# Designing a minibinder for a Xanthomonadaceae plasmid stabilization protein

The target is a plasmid stabilization protein from Xanthomonadaceae.

Target sequence: MNYRVQFTPAALDQLDALEEFIEAAGLPIATSRYSEAIVAYCETFALFPLRGVKRDDILPGVRMTHFKSRTVISLRVDEDNHVVSILGVFYGGQDYEAVLREPASD

Starting minibinder: MSREELIELLEEIRDEFVDSLENPEEFAREYAPDASDEEIAEGIPEYKQKAREQIAFLEADIELLRQ

Structure prediction before any mutation:
């Protein structure tokens, strides 16, 4: 059974910021190509939902997938409803623990 | 972001797709332990197709960046 993969507004904002960062560099590929690659990778969680390492110390229920050294994707898996939620996409040594621990909006 | 940094980021994603294709049934059982054998068998062909497409796209992007 495939899980449904969804991105939180915060994760979508991070992808947008990454695209803007790439666009500013003026490189010879479409600025959306890296964010599209991240989205395509996250969509594999529909079949392989229990990815990453549990990090309940950061946020209850969160899992962190580390690509070799630079990219970290945080997710939460709702096994009862078969949903994977992408909570954030971090790169370049961002302090993802601080970002994830921030309270929700008022 | 430098050109080299972007190449490295794209390579990391490409490598994840490549690694998953080494033994996709074992990969699926590790990360989808509650899936039945039939669910895994049904999902693997479509997954392989999509993974190979992403690898090809990523390799093309990396080649352009290295020009």
């Amino acid at each position: 059974m495939n899980y449904r993969v969804q991105f939180t507004p915060a994760a979508l904002d991070q992808l947008d910021a990454l695209e803007e960062f790439i666009e500013a560099a003026g490189l010879p590929i479409a600025t959306s190509r890296y964010s599209e690659a991240i989205v395509a990778y996250c969509e594999t969680f529909a079949l392989f939902p229990l990815r990453g390492v549990k990090r309940d110390d950061i946020l209850p229920g969160v899992r962190m997938t580390h690509f070799k050294s630079r990219t970290v994707i945080s997710l939460r898996v709702d096994e009862d409803n078969h949903v994977v939620s992408i909570l954030g996409v971090f790169y370049g040594g961002q302090d993802y623990e601080a970002v994830l621990r921030e309270p929700a909006s008022d | 972001m430098s050109r080299e940094e972007l190449i490295e980021l794209l390579e990391e994603i490409r490598d994840e797709f490549v690694d998953s294709l080494e033994n996709p049934e074992e990969f699926a059982r590790e990360y989808a332990p509650d899936a039945s054998d039939e669910e895994i068998a049904e999902g693997i062909p479509e997954y392989k197709q999509k993974a190979r497409e992403q690898i090809a796209f990523l390799e093309a992007d990396i080649e352009l960046l290295r020009q």

All structures here are predictions, and every change in binding is a computational model's judgment of them, not a measurement.

## Helix 2 and the target's F48–R51 loop

The first mutant is Y31H, and computed binding goes up. At this position in the binder's helix 2, tyrosine lies against target F48 and R51, and its main chain hydrogen-bonds to that of target L50. Histidine preserves all this, packs against L50 too, and adds a hydrogen bond to the L50 backbone. A smaller ring with polar nitrogens seems well suited to a loop with exposed backbone groups. This mutant becomes the template, the best design so far and the base for further mutations.

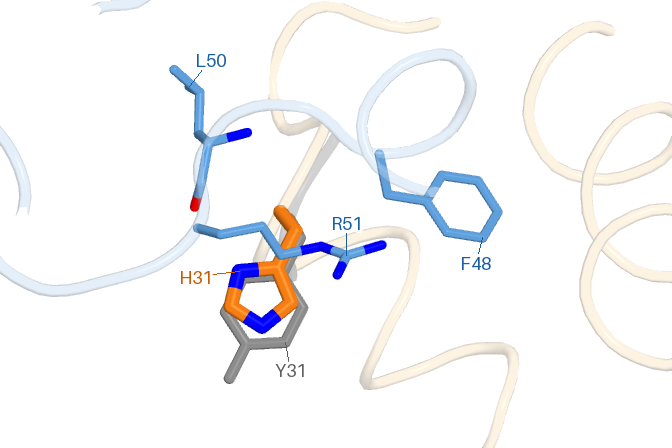
Y31H beside target F48, L50 and R51, with the old side chain in gray, the new one in orange and target residues in blue. Throughout, dashed lines are the polar contacts of just the one model drawn; some don't hold up in repeat predictions, and the text doesn't count them.

## The faces of helices 1 and 3

L9W + E12W + I13F underperforms badly in silico. In the template's helix 1, L9 touches target Y34 and R70, while I13 nestles among target Y34, A37, I38 and F67. Binder E12 hydrogen-bonds to the target backbone from S69 to T71, and to the S69 and T71 side chains. The mutant cannot be placed reliably on the target. Crowding by aromatic rings and loss of the carboxylate are both plausible causes, and the template stays.

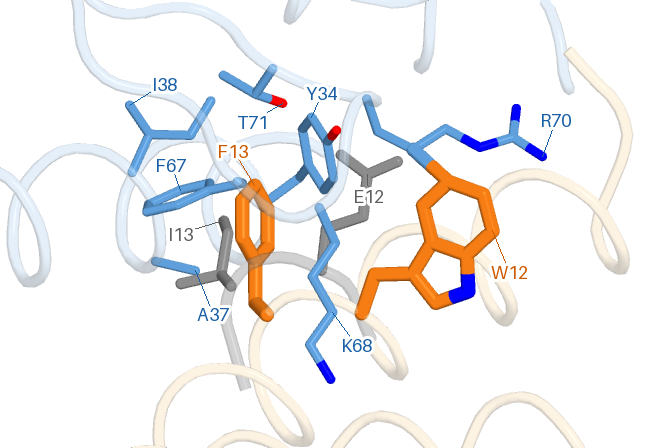
E12W and I13F with target Y34, A37, I38, F67, K68, R70 and T71.

L58F, in helix 3, is predicted to diminish binding sharply. The leucine only grazes target R33 and A37, yet with phenylalanine there is no credible bound arrangement. Such light contacts do not explain the result, though the rigid ring might disturb the binder's own packing.

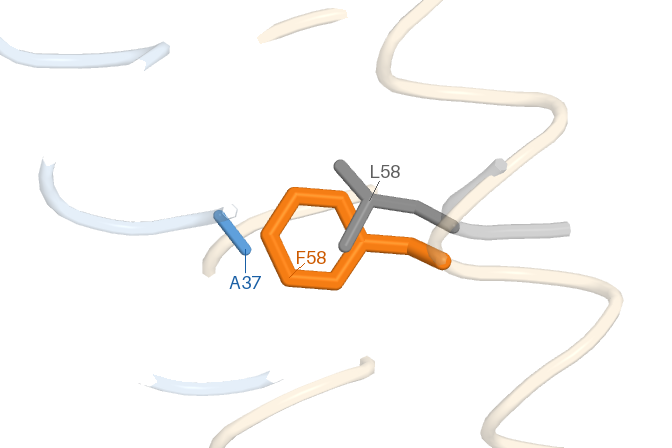
L58F near target A37.

## The loop after helix 2

With A32K, computed binding goes down. The binder's alanine rests on target F48. Lysine gives up that contact, reaching instead to target P49 and hydrogen-bonding to the backbone of target M1. Helix 1 contacts also rearrange. The long, charged side chain apparently gains less than it costs.

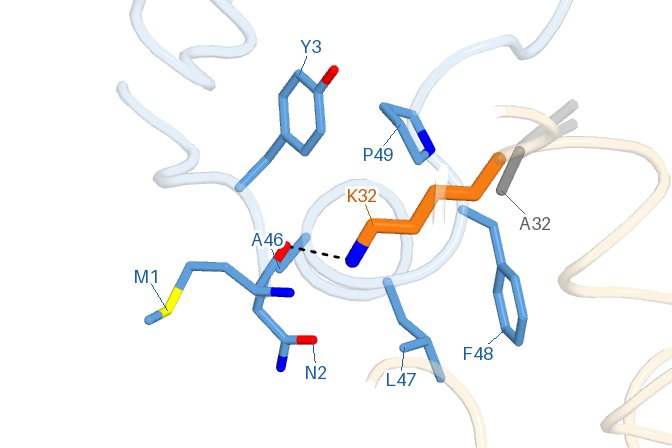
A32K among target M1, N2, L47, F48 and P49.

A32S leaves predicted binding about where it was. Serine is close to alanine in size and still touches target F48, which suggests that a small residue fits here even if it is polar. Neither mutation at position 32 is kept.

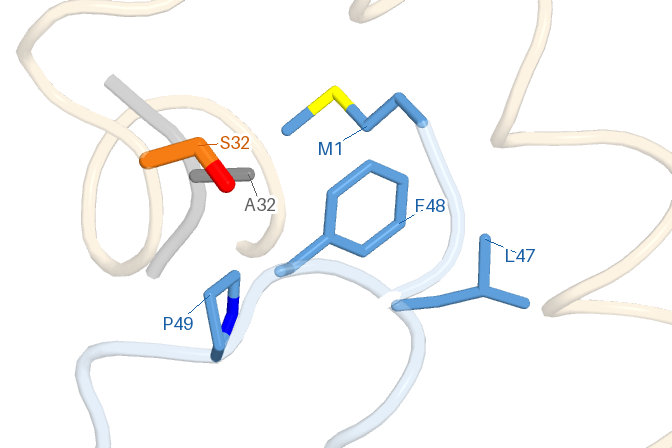
A32S with target M1, L47, F48 and P49.

## Contacts with the target's F67–T71 loop, F48 and Y41

For E12W + H31K + L64V, computed binding goes down steeply, and no dependable complex emerges. Tryptophan cannot reproduce the glutamate's hydrogen bonds to target S69–T71, lysine removes the ring beside target F48, and valine shortens a side chain that meets target I29. E12W has now appeared in both heavily underperforming triple mutants, which makes it a suspect without isolating it.

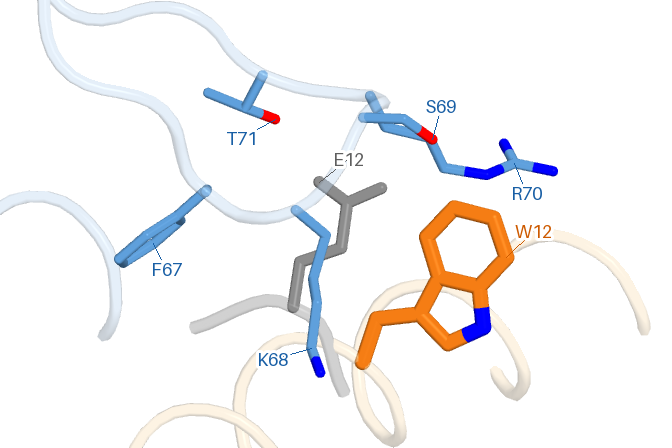
E12W against target residues F67 to T71.

Y47V falls far short of the template in silico. The helix 3 tyrosine spans target T44 and F48. Valine still touches F48 and picks up target L47, but loses T44, and binder H31 loses its added hydrogen bond to the target L50 backbone. Because this is a lone mutation, it is good evidence that the large ring matters, perhaps by both covering this surface and steadying the neighboring contacts.

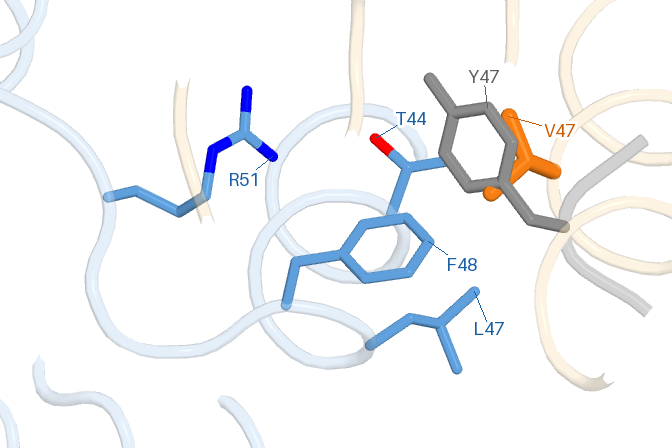
Y47V with target T44, L47, F48 and R51.

S2E + E16L + H31N is predicted to diminish binding. Binder position 2 goes from brushing target L27 to having no consistent partner, while L16 packs against target Y41 and F67 as the glutamate did. N31 retains the main-chain bond to target L50 and the contact with R51, but loses the added hydrogen bond and the packing on F48 and L50. The missing ring is the likeliest cause, although the other mutations may contribute.

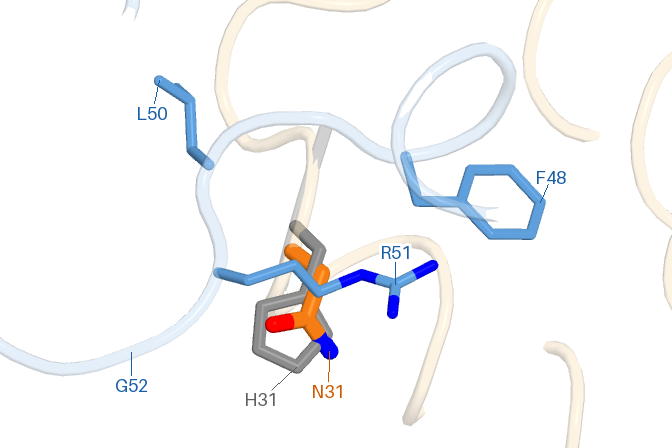
H31N beside target F48, L50, R51 and G52.

R3K + L6V + E12L sends computed binding a long way down. Binder K3 rests against target L27, but V6 reaches only L27, where leucine also met target I22 and I29. L12 still lies on target F67 and K68, yet its hydrocarbon side chain cannot hydrogen-bond to S69–T71. Helix 1 thus gives up both hydrophobic and polar contacts, and either could matter. The template still carries only Y31H.

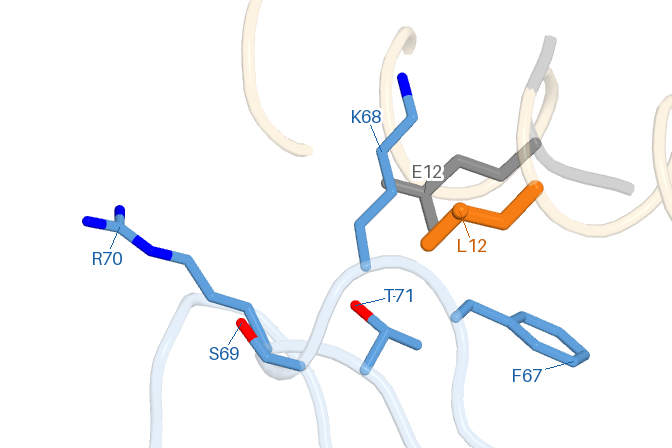
E12L against target residues F67 to T71.

E12D + F17Y + E46I outperforms the template in silico. D12 maintains the hydrogen bonds to target S69–T71 with a shorter, less flexible side chain. Y17 stays against target Y41 and gains a hydrogen bond to its backbone, presumably through the new hydroxyl. I46 meets target L47 as the glutamate did, but offers a nonpolar partner to a nonpolar residue. Nearby, binder E16 gains a hydrogen bond to target Y41, and binder K50 gains one to the backbone of target A40. Each mutation makes chemical sense, so none can take sole credit. All are carried into the new template.

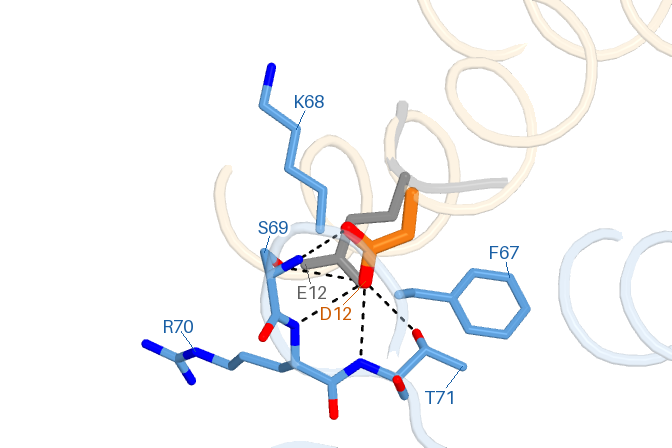
E12D with target F67, K68, S69, R70 and T71.

## Along the target's R33–T44 helix and its flanking loops

Under E8D + Q54P + F57M, computed binding goes down heavily. Binder D8 holds the salt bridge to target R70 but loses the glutamate's hydrogen bond to S69. M57 settles against target R33, which phenylalanine only skimmed. P54 abandons the contact with target A40, and since proline lacks a backbone NH, it may also distort helix 3.

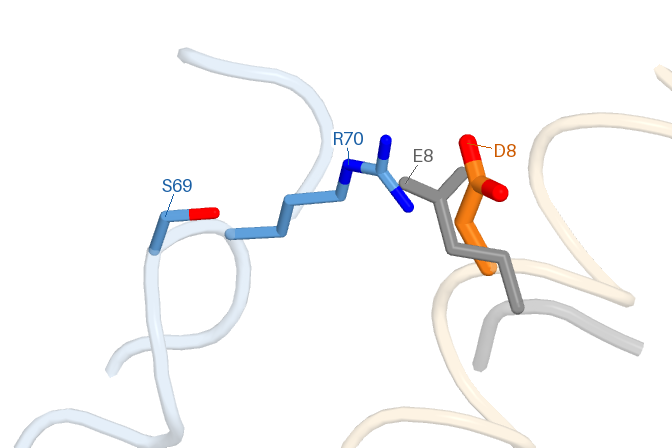
E8D near target S69 and R70.

Y17H + A32M + K50A underperforms by a wide margin in silico, with no trustworthy placement on the target. Histidine may be too short to make the tyrosine's bond to the target Y41 backbone, and methionine adds bulk beside target F48. Alanine removes a lysine that packs along target A40 and T44, bonds to the A40 backbone and forms a salt bridge with target E43. Their separate effects cannot be untangled.

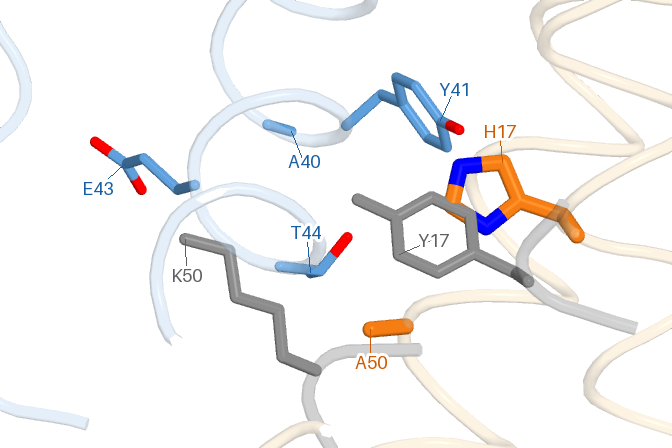
K50A and Y17H with target A40, Y41, E43 and T44.

R3V + D12H + H31V is predicted to diminish binding greatly. Binder V3 still touches target L27. H12 retains only the packing against target F67, losing the aspartate's entire hydrogen-bond network. V31 keeps its contacts with target F48 and R51 and the main-chain bond to L50, but not the histidine's added bond. Lost polar contacts at both loops are a reasonable explanation.

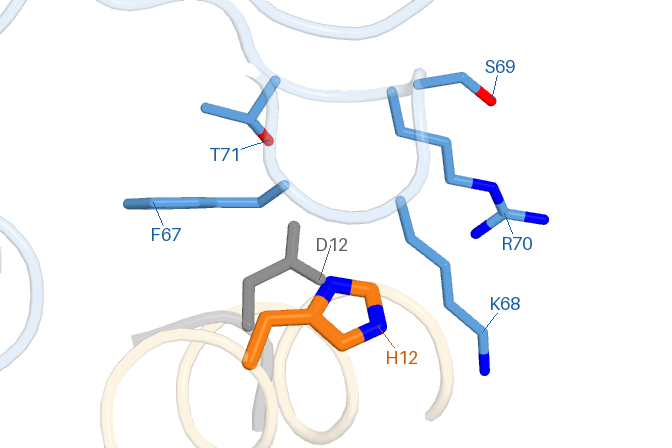
D12H against target residues F67 to T71.

A28Y brings a large drop in computed binding. Both alanine and tyrosine at this helix 2 position touch target F48, so the ring finds no new partner. Far away, binder L6 loses target L27 and I29, and binder M1 loses target I22. The bulk may be nudging the whole binder out of its preferred seat.

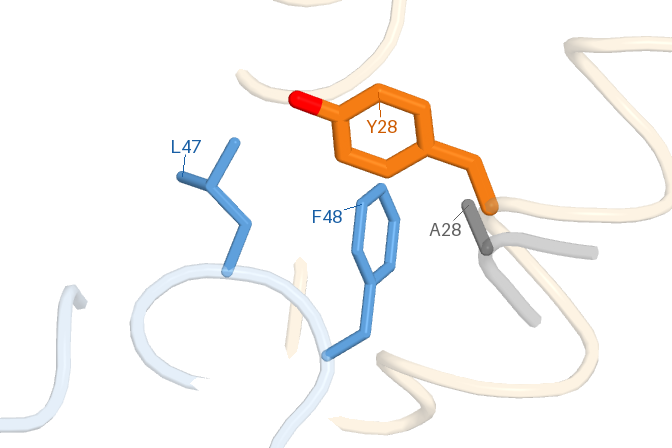
A28Y beside target L47 and F48.

F57R makes no appreciable difference to predicted binding. Like phenylalanine, arginine sits at the very edge of contact with target R33. Tolerance of so different a side chain suggests that this binder position contributes little, and the template is unchanged.

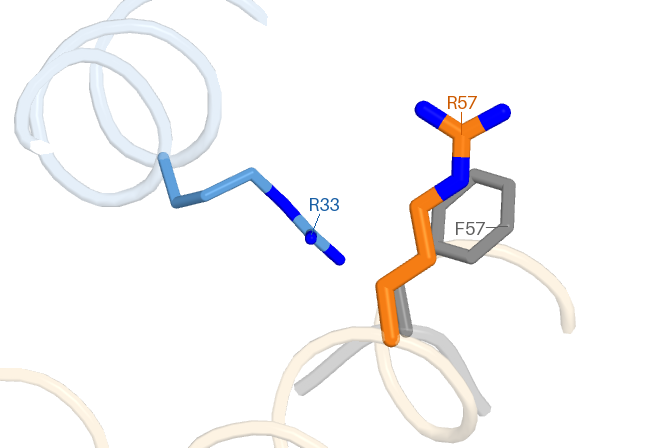
F57R near target R33.

D12E + Q54R + L64P underperforms in silico. The restored glutamate hydrogen-bonds to target S69 and the backbone of K68 and S69, but misses R70 and T71, and binder E8 loses its salt bridge to R70. Binder R54 and P64 keep their predecessors' contacts with target A40 and I29, respectively, although proline may fray the end of helix 3. The result is consistent with a preference for aspartate at position 12 but does not establish it.

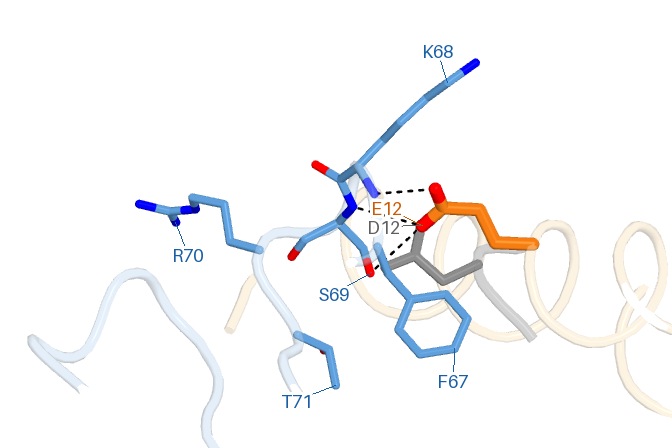
D12E with target F67, K68, S69, R70 and T71.

With E5V + E8H + D61S, computed binding holds roughly steady. The salt bridges from binder E5 and E8 to target R70 disappear, as does the one from binder D61 to target R33. V5 lies loosely near target Y91 and G92, H8 skims target S69 and T71, and S61 meets target Y34. Either these charge pairs add little, or new packing, such as binder L9 against target I38 and T71, compensates. Binder M1 and L6 also lose the same contacts as in A28Y, so those losses alone need not be costly. The mutant is not adopted.

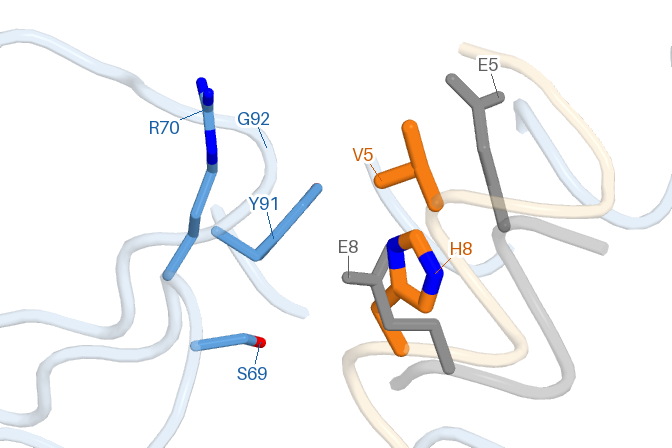
E8H and E5V with target S69, R70, Y91 and G92.

## What this target wants from a binder

The best design is E12D + F17Y + Y31H + E46I. It far outperforms the starting design in silico, and its interface is predicted with confidence.

Final sequence: MSREELIELLEDIRDEYVDSLENPEEFAREHAPDASDEEIAEGIPIYKQKAREQIAFLEADIELLRQ

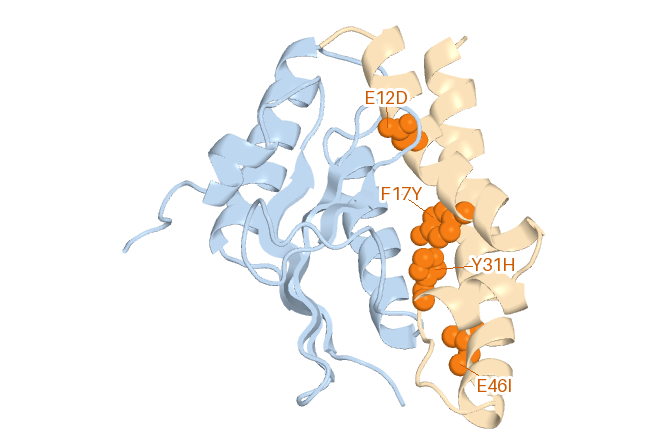
The final complex, with the target in pale blue, the binder in pale orange and side chains that differ from the start as orange spheres.

At the target's S69–T71 loop, the predictions favor a carboxylate from binder position 12, with aspartate in the best design. Every mutant lacking an acid there fares much worse, though each carries other mutations too. The salt bridges from binder positions 5, 8 and 61 look more dispensable.

Around target F48, the predictions favor histidine at binder position 31 to bond with the L50 backbone, a large ring at 47, and small residues at 28 and 32. Along the target's R33–T44 helix, the best design places aliphatic binder residues 9, 10 and 13 against Y34, tyrosine 17 against Y41, and lysine 50 beside E43, while isoleucine 46 meets target L47 just beyond. These choices are supported as a set, not individually.

The clearest things to avoid, according to the predictions, are an aromatic ring in place of binder A28 or L58, lysine at 32, and shrinking binder Y47 to valine. Proline in helix 3 and bulky residues on the contact face of helix 1 are also suspect.